Side-chain changes at the interface between an antibody Fv and a nucleotidyltransferase domain

The starting design is an antibody Fv whose loops lie across helices and strands of its target, a polymerase beta nucleotidyltransferase domain-containing protein from unclassified Candidatus Stahlbacteria. Every structure described here, and every gain, loss or neutral effect, is computed rather than measured.

Target sequence: MKELDKIKREIIETSQSYKPREIWLFGSLLEDFDKARDIDIGISGVDKDFFRLAGRLIGVLKKYGKKVDVIPLDWLWEKEVFMKEVRKGIRLYG

Starting design: VH: EVKLVESGGGLVKPGGSLKLSCAASGFTLDDYFISWVRQTADKRLEWVASIYVKGIEIYSGSVKGRFTISRDIARNILYLQMSSLRSEDTAMYYCARYDVEDGGFHHWGQGTLVTVSS VL: DVVVTQTPLSLPVSLGDQASISCRSSEVSPHSDDDDYIEWYLQKPGQSPKLLIYKTSNLAPGVPDRFSGSGSGTDFTLKISRVEAEDLGVYYCFDPLSPQFKFGGGTKLEIK

Predicted starting complex, target first:
């Protein structure tokens, strides 16, 4: 639980200079932190610099020993289907 | 050791269809940003399509609506289903893995040739 | 749309020469304090492209230190301090600014 709060803070701090529209944390990390293998992050509003932000988030968060998935929400082919899973999570920003 | 091996290229008429395969080894496809990049006879390189974590598909404007990228995670194979083929789709098609953290296509296959001619 | 322009298109050299290749992207990054996005690739005759440089200046594994990359804004440069025969081929710069993913038109490095 303390590590989850640090993860949330680090996501926001790393991302905010890119002026995202929304940042979401979702997936199994929120259900069972210790068993979760992934940190799933959804970001909207960072179109042209997405890979720079994604790379920085991976670099900052890999110390937690989990796979960091940064999802470009603006690029989704079928956005509404995927967003149902994202919206089960926590909106960290926006 | 990471390896990518493309297959399924060949000669096809305009308006036809073809399915390319990229067999991957040394990593699991669902964890990476995997792309098709093509090279035309004038040696120009053009990004075609990518698939990323959670099955997110991204297409260049030149192929959107005509090509479908997909994968079989159990077999570790990436696909490119091409339809409504045109002469300008003639190219060597490469499968390449992009490193999102560092940047760059660090791994490329050998390519498979697609020729679209009347 | 992003346009990536390479110059020159052909670069004839003698072995041991210094070589310099320019890449210009038509769009700057919206994040103005980052110039670390250009990648460089070499395609040797009969081979697939291979990554040389990522994030403007970092050498990919196995790339000799006679290669260097630099640049800022829209203007980037690849330099080879002393050209060797194994360096011959076509060089491409690549702009990964999503979602456009653009390669330059290529520069053929060849012997005079």
């Amino acid at each position: 639980m303390k590590e989850l709060d640090k993860i949330k803070r680090e996501i926001i701090e790393t991302s905010q200079s890119y002026k995202p529209r929304e940042i979401w944390l979702f997936g199994s990390l929120l259900e069972d932190f210790d068993k979760a293998r992934d940190i799933d992050i959804g970001i909207s509003g960072v179109d042209k610099d997405f890979f720079r932000l994604a790379g920085r988030l991976i670099g900052v968060l890999k110390k937690y020993g989990k796979k960091v998935d940064v999802i470009p929400l603006d690029w989704l082919w079928e956005k509404e289907v995927f967003m149902k899973e994202v919206r089960k999570g926590i909106r960290l920003y926006g | 050791e990471v390896k990518l091996v493309e297959s399924g290229g060949g000669l096809v008429k305009p308006g036809g269809s073809l399915k390319l395969s990229c067999a991957a080894s040394g990593f699991t496809l669902d964890d990476y940003f995997i792309s098709w990049v093509r090279q035309t006879a004038d040696k120009r390189l053009e990004w075609v399509a990518s698939i990323y974590v959670k099955g997110i598909e991204i297409y260049s404007g030149s192929v959107k609506g005509r090509f479908t990228i997909s994968r079989d995670i159990a077999r570790n194979i990436l696909y490119l289903q091409m339809s409504s083929l045109r002469s300008e789709d003639t190219a060597m098609y490469y499968c390449a893995r992009y490193d999102v953290e560092d940047g760059g296509f660090h791994h490329w296959g050998q390519g498979t040739l697609v020729t679209v001619s009347s | 749309d992003v346009v990536v322009t390479q110059t020159p298109l052909s670069l004839p050299v003698s072995l041991g020469d210094q070589a310099s290749i320019s890449c210009r992207s038509s769009e700057v990054s919206p994040h103005s304090d980052d110039d670390d996005y250009i990648e460089w690739y070499l395609q040797k005759p009969g081979q697939s492209p291979k990554l040389l440089i990522y994030k403007t200046s970092n050498l990919a594994p196995g790339v000799p230190d006679r290669f260097s990359g630099s640049g800022s804004g829209t203007d980037f440069t690849l330099k080879i301090s002393r050209v060797e025969a194994e360096d011959l081929g076509v060089y491409y710069c690549f702009d990964p600014l999503s979602p456009q993913f653009k390669f330059g038109g290529g520069t053929k490095l060849e012997i005079k």

Heavy- and light-chain residues carry the prefixes H: and L:, target residues carry none, and numbering is sequential along each chain.

The heavy chain covers a hydrophobic surface that includes Phe51, Ile58, Ile71, Pro72 and Trp75, and forms salt bridges with Asp40, Lys62, Lys67 and Asp69. CDR-L3 also reaches Phe51 and Trp75, while CDR-L1 lies along a more polar region containing Ser17, Tyr18, Lys48, Asp49, Arg52 and Arg56. Each step is compared with the working design, the best obtained up to that point.

1. H:V53I lengthens a CDR-H2 valine that rests against Asp69. Predicted affinity is essentially unchanged, and valine stays. Isoleucine additionally reaches Ile71, but CDR-L1 loses contacts with Ser17, Lys48 and Asp49, which may offset the extra packing.

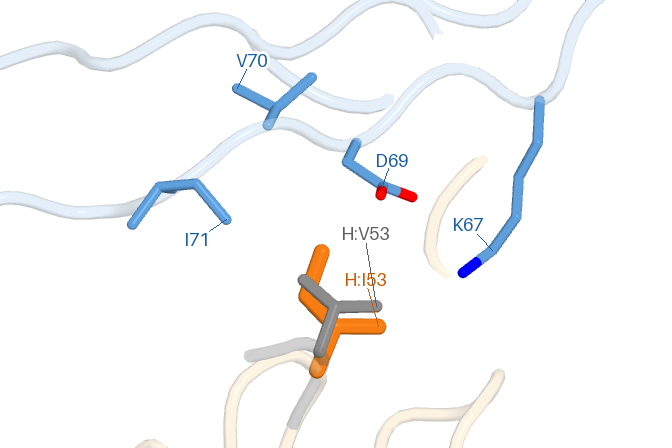
H:V53I beside Asp69 and Ile71, with the old side chain gray, the new one orange and target residues blue. Each close-up shows one of several predicted models, with close polar atoms joined by dashes; some don't hold up in repeat predictions, and the text doesn't count them.

2. L:P96F replaces a CDR-L3 proline that only grazes Phe51. The calculation favors the change, which enters the working design. The new ring packs against Phe51, as does H:Tyr52 now, although L:Asp34 loses its backbone hydrogen bond to Arg52. Fuller burial of the target's aromatic ring is the likely benefit.

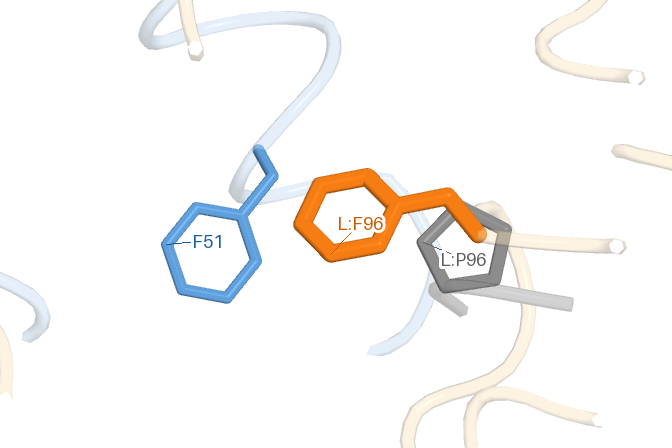
L:P96F beside Phe51.

3. This step combines H:V53T, H:E101Y and L:H31L. H:Val53 touches Asp69, H:Glu101 forms a salt bridge with Lys62, and L:His31 lies against Tyr18 while hydrogen bonding to Ser17 and, through its backbone, Asp49. Predicted affinity is lower, and the set is dropped. Threonine gains a hydrogen bond to Asp69, but tyrosine keeps only the glutamate's packing and leucine holds only Tyr18. The lost polar interactions plausibly contribute.

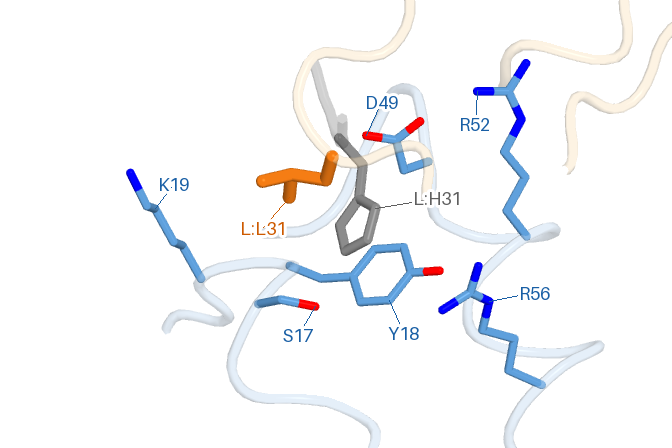
L:H31L near Ser17, Tyr18 and Asp49.

4. H:K54N, H:V100F and L:D36E alter a lysine paired with Asp40 and Asp69, a valine against Ala54 and Ile58, and an aspartate at the edge of Arg52. The calculation strongly disfavors the combination, which is discarded. No reliable placement of the binder emerges, so contacts cannot explain the result. Lost charge pairing and crowding by phenylalanine are both possibilities.

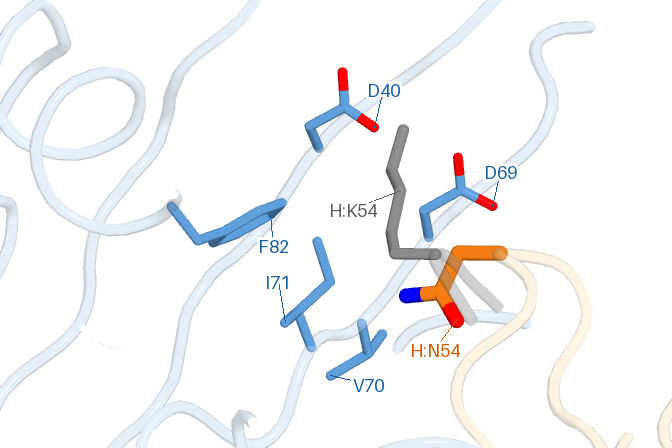
H:K54N with Asp40, Asp69, Ile71 and Phe82.

5. H:V53T is now made alone, at the valine touching Asp69. Predicted affinity is lower, so valine remains. Threonine keeps the contact and adds a hydrogen bond to Asp69. Since the two side chains are similar in shape and isoleucine is tolerated, the bond probably fails to repay the cost of taking a hydroxyl out of water.

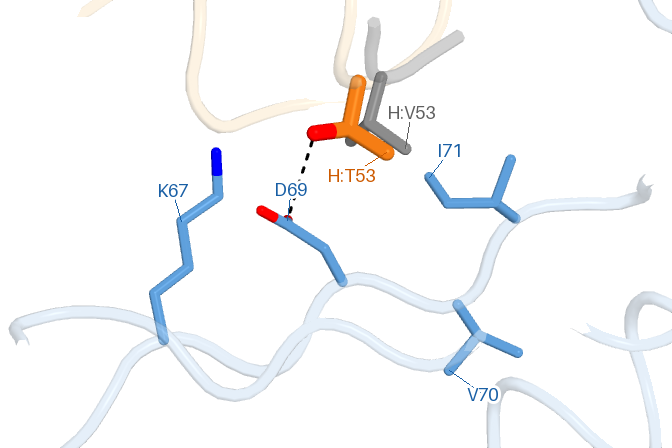
H:V53T beside Lys67, Asp69, Val70 and Ile71.

6. H:L29I, H:I58L and H:V100I exchange aliphatic residues. H:Leu29 has no persistent target contact, H:Ile58 meets Phe51 and Trp75, and H:Val100 meets Ala54 and Ile58. The calculation shows no clear preference, and the working design stands. H:Leu58 keeps the same partners and H:Ile100 extends to Phe51, suggesting that this surface tolerates modest changes in hydrophobic shape.

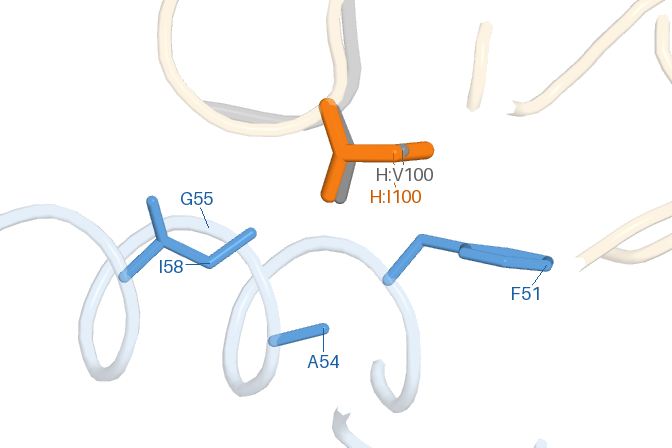
H:V100I with Phe51, Ala54 and Ile58.

7. L:D36Q, L:Y37F and L:P99G change an aspartate that brushes Arg52, a tyrosine packed against it, and a proline with no stable partner. The set is disfavored by the calculation and left behind. The Arg52 contacts persist and glycine forms a main-chain hydrogen bond with Lys48, but L:Glu27 loses its salt bridge to that lysine. That loss, or a more flexible CDR-L3, may outweigh the new bond.

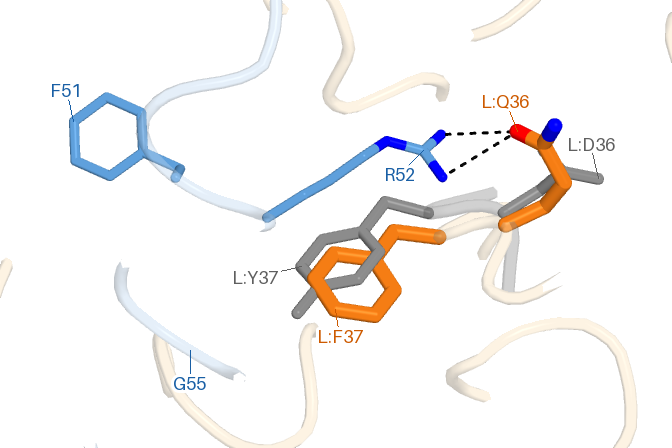
L:Y37F and L:D36Q near Phe51, Arg52 and Gly55.

8. H:V53T returns with L:P30S and L:D35N. The valine touches Asp69, the proline skims Lys48 and Asp49, and the aspartate has a backbone hydrogen bond to Arg52 and a salt bridge with Arg56. Predicted affinity is about the same, and nothing is carried forward. Asparagine gives up both bonds, while threonine bonds to Asp69 and the backbones of L:Ser30 and L:Val28 bond to Asp49 and Lys48, respectively. The light-chain changes may thus compensate for the threonine.

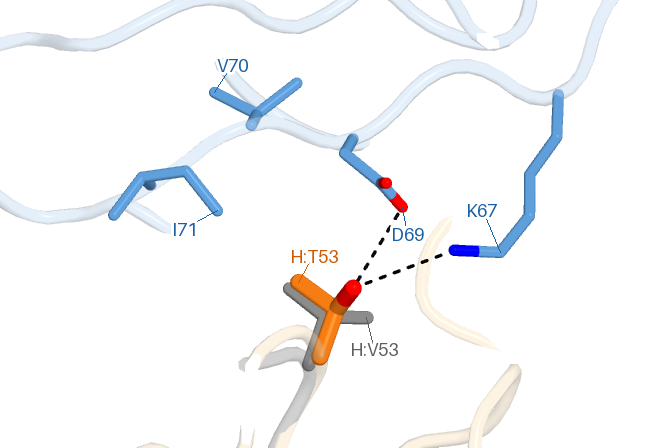
H:V53T near Asp69 and Ile71.

9. L:S32P replaces a CDR-L1 serine that makes no lasting contact with the target. The calculated effect is neutral, and serine is retained. Proline also stays clear of the target. Nearby, L:Asp34 gains a hydrogen bond to Tyr18 and packing against Arg52, apparently with little net benefit.

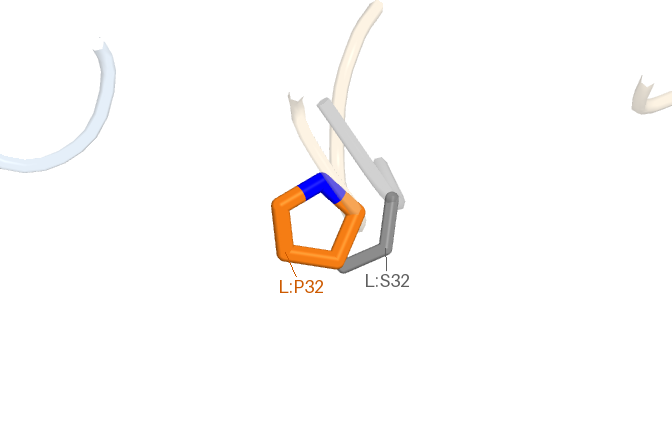
L:S32P, with no target residue close enough to be drawn.

10. H:E101Q, L:E27Q and L:H31Q put glutamine in place of the glutamates paired with Lys62 and Lys48 and the histidine bonded to Ser17. Predicted affinity is lower, and none is kept. Both salt bridges and the Ser17 bond disappear, although L:Gln31 preserves the contacts with Tyr18 and Asp49. Neutral amides probably complement the lysines less well, but the histidine replacement may share responsibility.

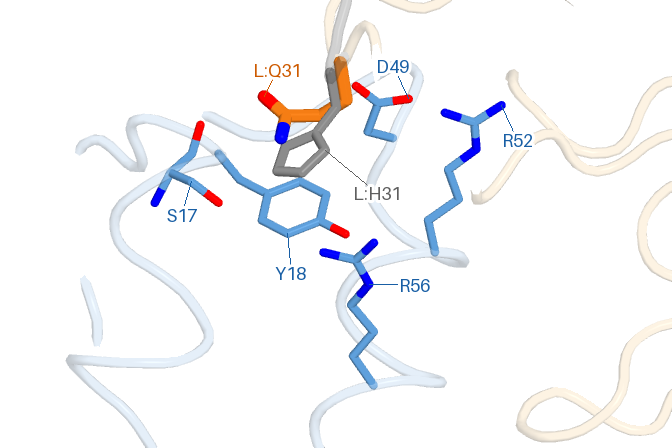
L:H31Q with Ser17, Tyr18 and Asp49.

11. H:V100Q, L:S29Q and L:H31W alter the valine on Ala54 and Ile58, a serine hydrogen bonded to Asp49 and Arg52, and the histidine bonded to Ser17 and Asp49. Predicted affinity is much lower, and the set is rejected. All these hydrogen bonds vanish, along with the Ala54 contact and the salt bridge from H:Asp31 to Lys67. Tryptophan lies against Tyr18 and Arg52. Added bulk in CDR-L1 and an amide facing hydrophobic residues may together disturb the fit.

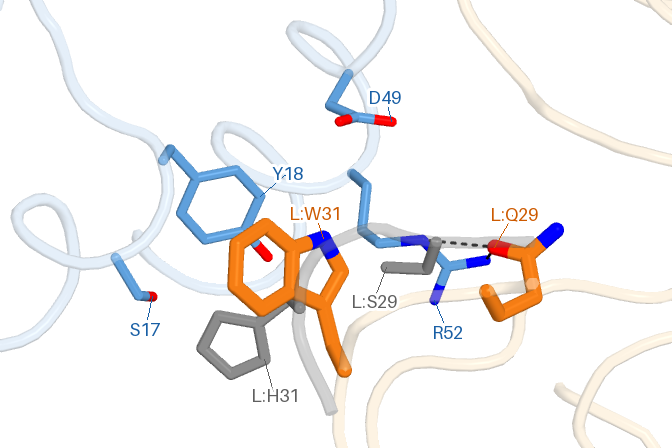
L:H31W and L:S29Q near Ser17, Tyr18, Asp49 and Arg52, with the old binder laid onto the new pose.

12. H:D31Q, L:S29N and L:F96H replace the aspartate paired with Lys67, the serine bonded to Asp49 and Arg52, and the ring against Phe51. The calculation disfavors them, leaving the working design as it is. Each new residue still touches the target, but the salt bridge and hydrogen bonds are gone, and H:Tyr52 loses its hold on Phe51, Val70 and Pro72. Weaker polar pairing and poorer enclosure of Phe51 could each contribute.

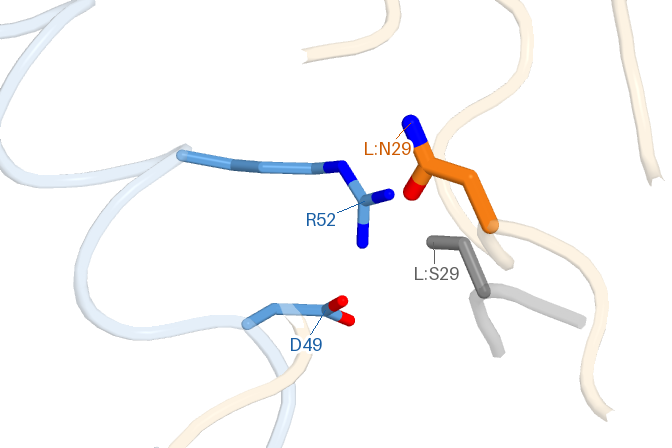
L:S29N beside Asp49 and Arg52.

13. H:I58F, H:V100I and L:S32P change the isoleucine on Phe51 and Trp75, the valine on Ala54 and Ile58, and the serine that lacks a partner. Predicted affinity is higher, and all three join the working design. H:Phe58 meets both aromatic residues, H:Ile100 adds Phe51, and H:Glu57 now touches Trp77. Because L:S32P is neutral alone and H:V100I belongs to a neutral set in step 6, aromatic packing by H:Phe58 is a plausible explanation, though no variant isolates it.

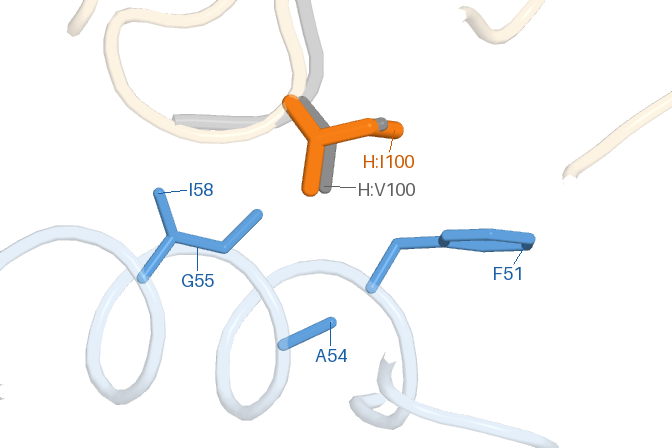
H:V100I beside Phe51, Ala54, Gly55 and Ile58.

14. H:I56E, H:E57S and H:Y59S fall in CDR-H2, where the isoleucine covers Ile71, Pro72 and Leu76 and the other two residues rest on Trp77. This set is strongly disfavored by the calculation and is not adopted. H:Glu56 retains only Pro72, and neither serine holds Trp77. The likely costs are lost packing and a charge placed against a hydrophobic patch.

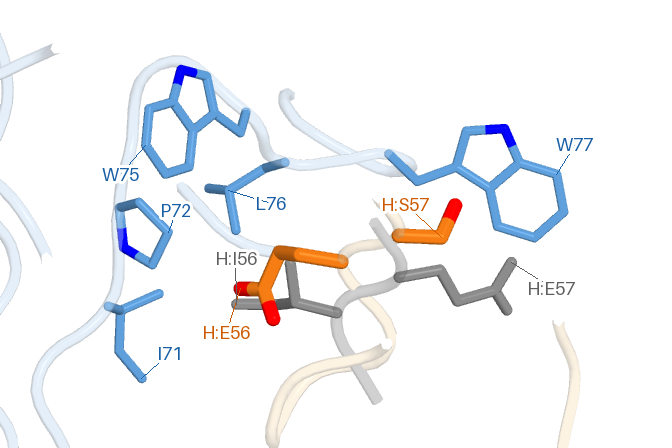
H:I56E and H:E57S with Ile71, Pro72, Leu76 and Trp77.

15. H:F58W, L:L97S and L:S98P replace the ring on Phe51 and Trp75, a leucine against Lys48, and a serine that just reaches that lysine. Predicted affinity is lower, so the changes are set aside. Tryptophan keeps both aromatic partners and proline meets Lys48 and Phe51, but L:Ser97 leaves Lys48. The salt bridges to Lys67 and Asp69 and the L:His31 backbone bond to Asp49 also break, suggesting that the new shapes are accommodated at the expense of other contacts.

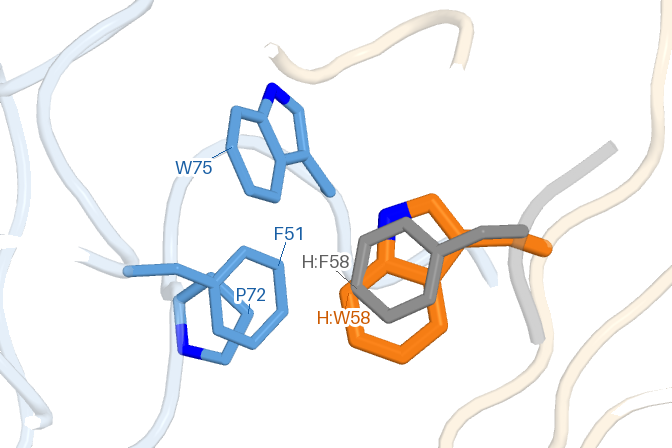
H:F58W beside Phe51, Pro72 and Trp75.

16. L:Y37H, L:S98D and L:F101W change the tyrosine on Arg52, the serine at the fringe of Lys48, and a phenylalanine on Phe51. The calculation favors the set, and all three are kept. Histidine and tryptophan retain their predecessors' partners, while L:Asp98 packs against Lys48 and forms a main-chain hydrogen bond with it. L:Asp36 gains a salt bridge to Arg56, though H:Glu57 leaves Trp77. Better charge complementarity and a broader ring on Phe51 may both help, but their shares cannot be separated.

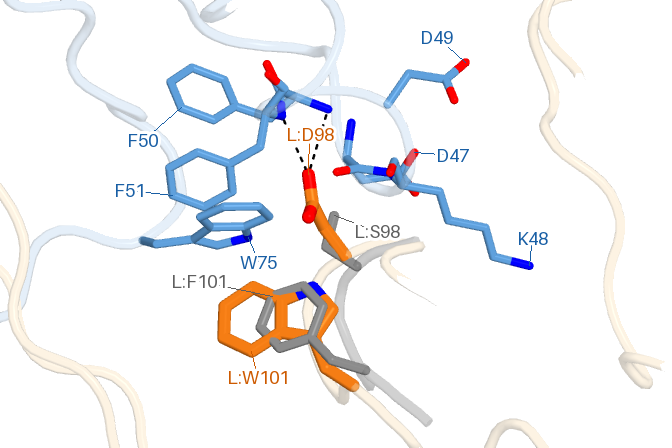
L:S98D and L:F101W near Lys48, Phe51 and Trp75.

The best design overall comes from step 16 and carries H:I58F, H:V100I, L:S32P, L:Y37H, L:P96F, L:S98D and L:F101W. Its predicted affinity is much higher than that of the starting design, and its interface is modelled with confidence.

Final design: VH: EVKLVESGGGLVKPGGSLKLSCAASGFTLDDYFISWVRQTADKRLEWVASIYVKGIEFYSGSVKGRFTISRDIARNILYLQMSSLRSEDTAMYYCARYDIEDGGFHHWGQGTLVTVSS VL: DVVVTQTPLSLPVSLGDQASISCRSSEVSPHPDDDDHIEWYLQKPGQSPKLLIYKTSNLAPGVPDRFSGSGSGTDFTLKISRVEAEDLGVYYCFDFLDPQWKFGGGTKLEIK

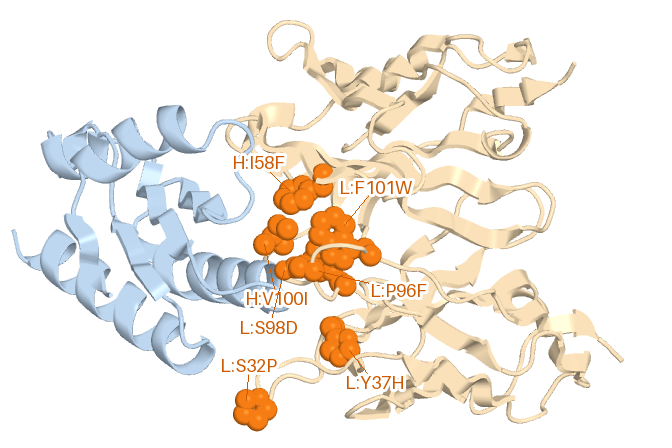
The whole final complex, with the target pale blue, the binder pale orange and side chains that differ from the start as orange spheres.

The predictions favor a binder that surrounds Phe51 with aromatic and aliphatic side chains. L:Phe96 has the clearest individual support, and H:Phe33, H:Tyr52, H:Phe58, H:Ile100 and L:Trp101 complete the enclosure. Alongside it, they favor a hydrophobic residue such as H:Ile56 over Pro72 and Leu76, and valine or isoleucine at H:53.

Around this core, the favored designs keep complementary charges: H:Asp31 with Lys67, H:Lys54 with Asp40 and Asp69, H:Glu101 with Lys62, and L:Glu27 with Lys48. They also keep L:Ser29 and L:His31 as hydrogen-bonding partners for Asp49 and Ser17, and the best places L:Asp98 against Lys48 and pairs L:Asp36 with Arg56. Although most of the evidence comes from combined changes, the predictions argue against neutralizing the charges facing the target's lysines and aspartates, enlarging L:Ser29, replacing L:His31, or putting polar side chains on the hydrophobic surface. An added hydrogen bond does not by itself raise predicted affinity.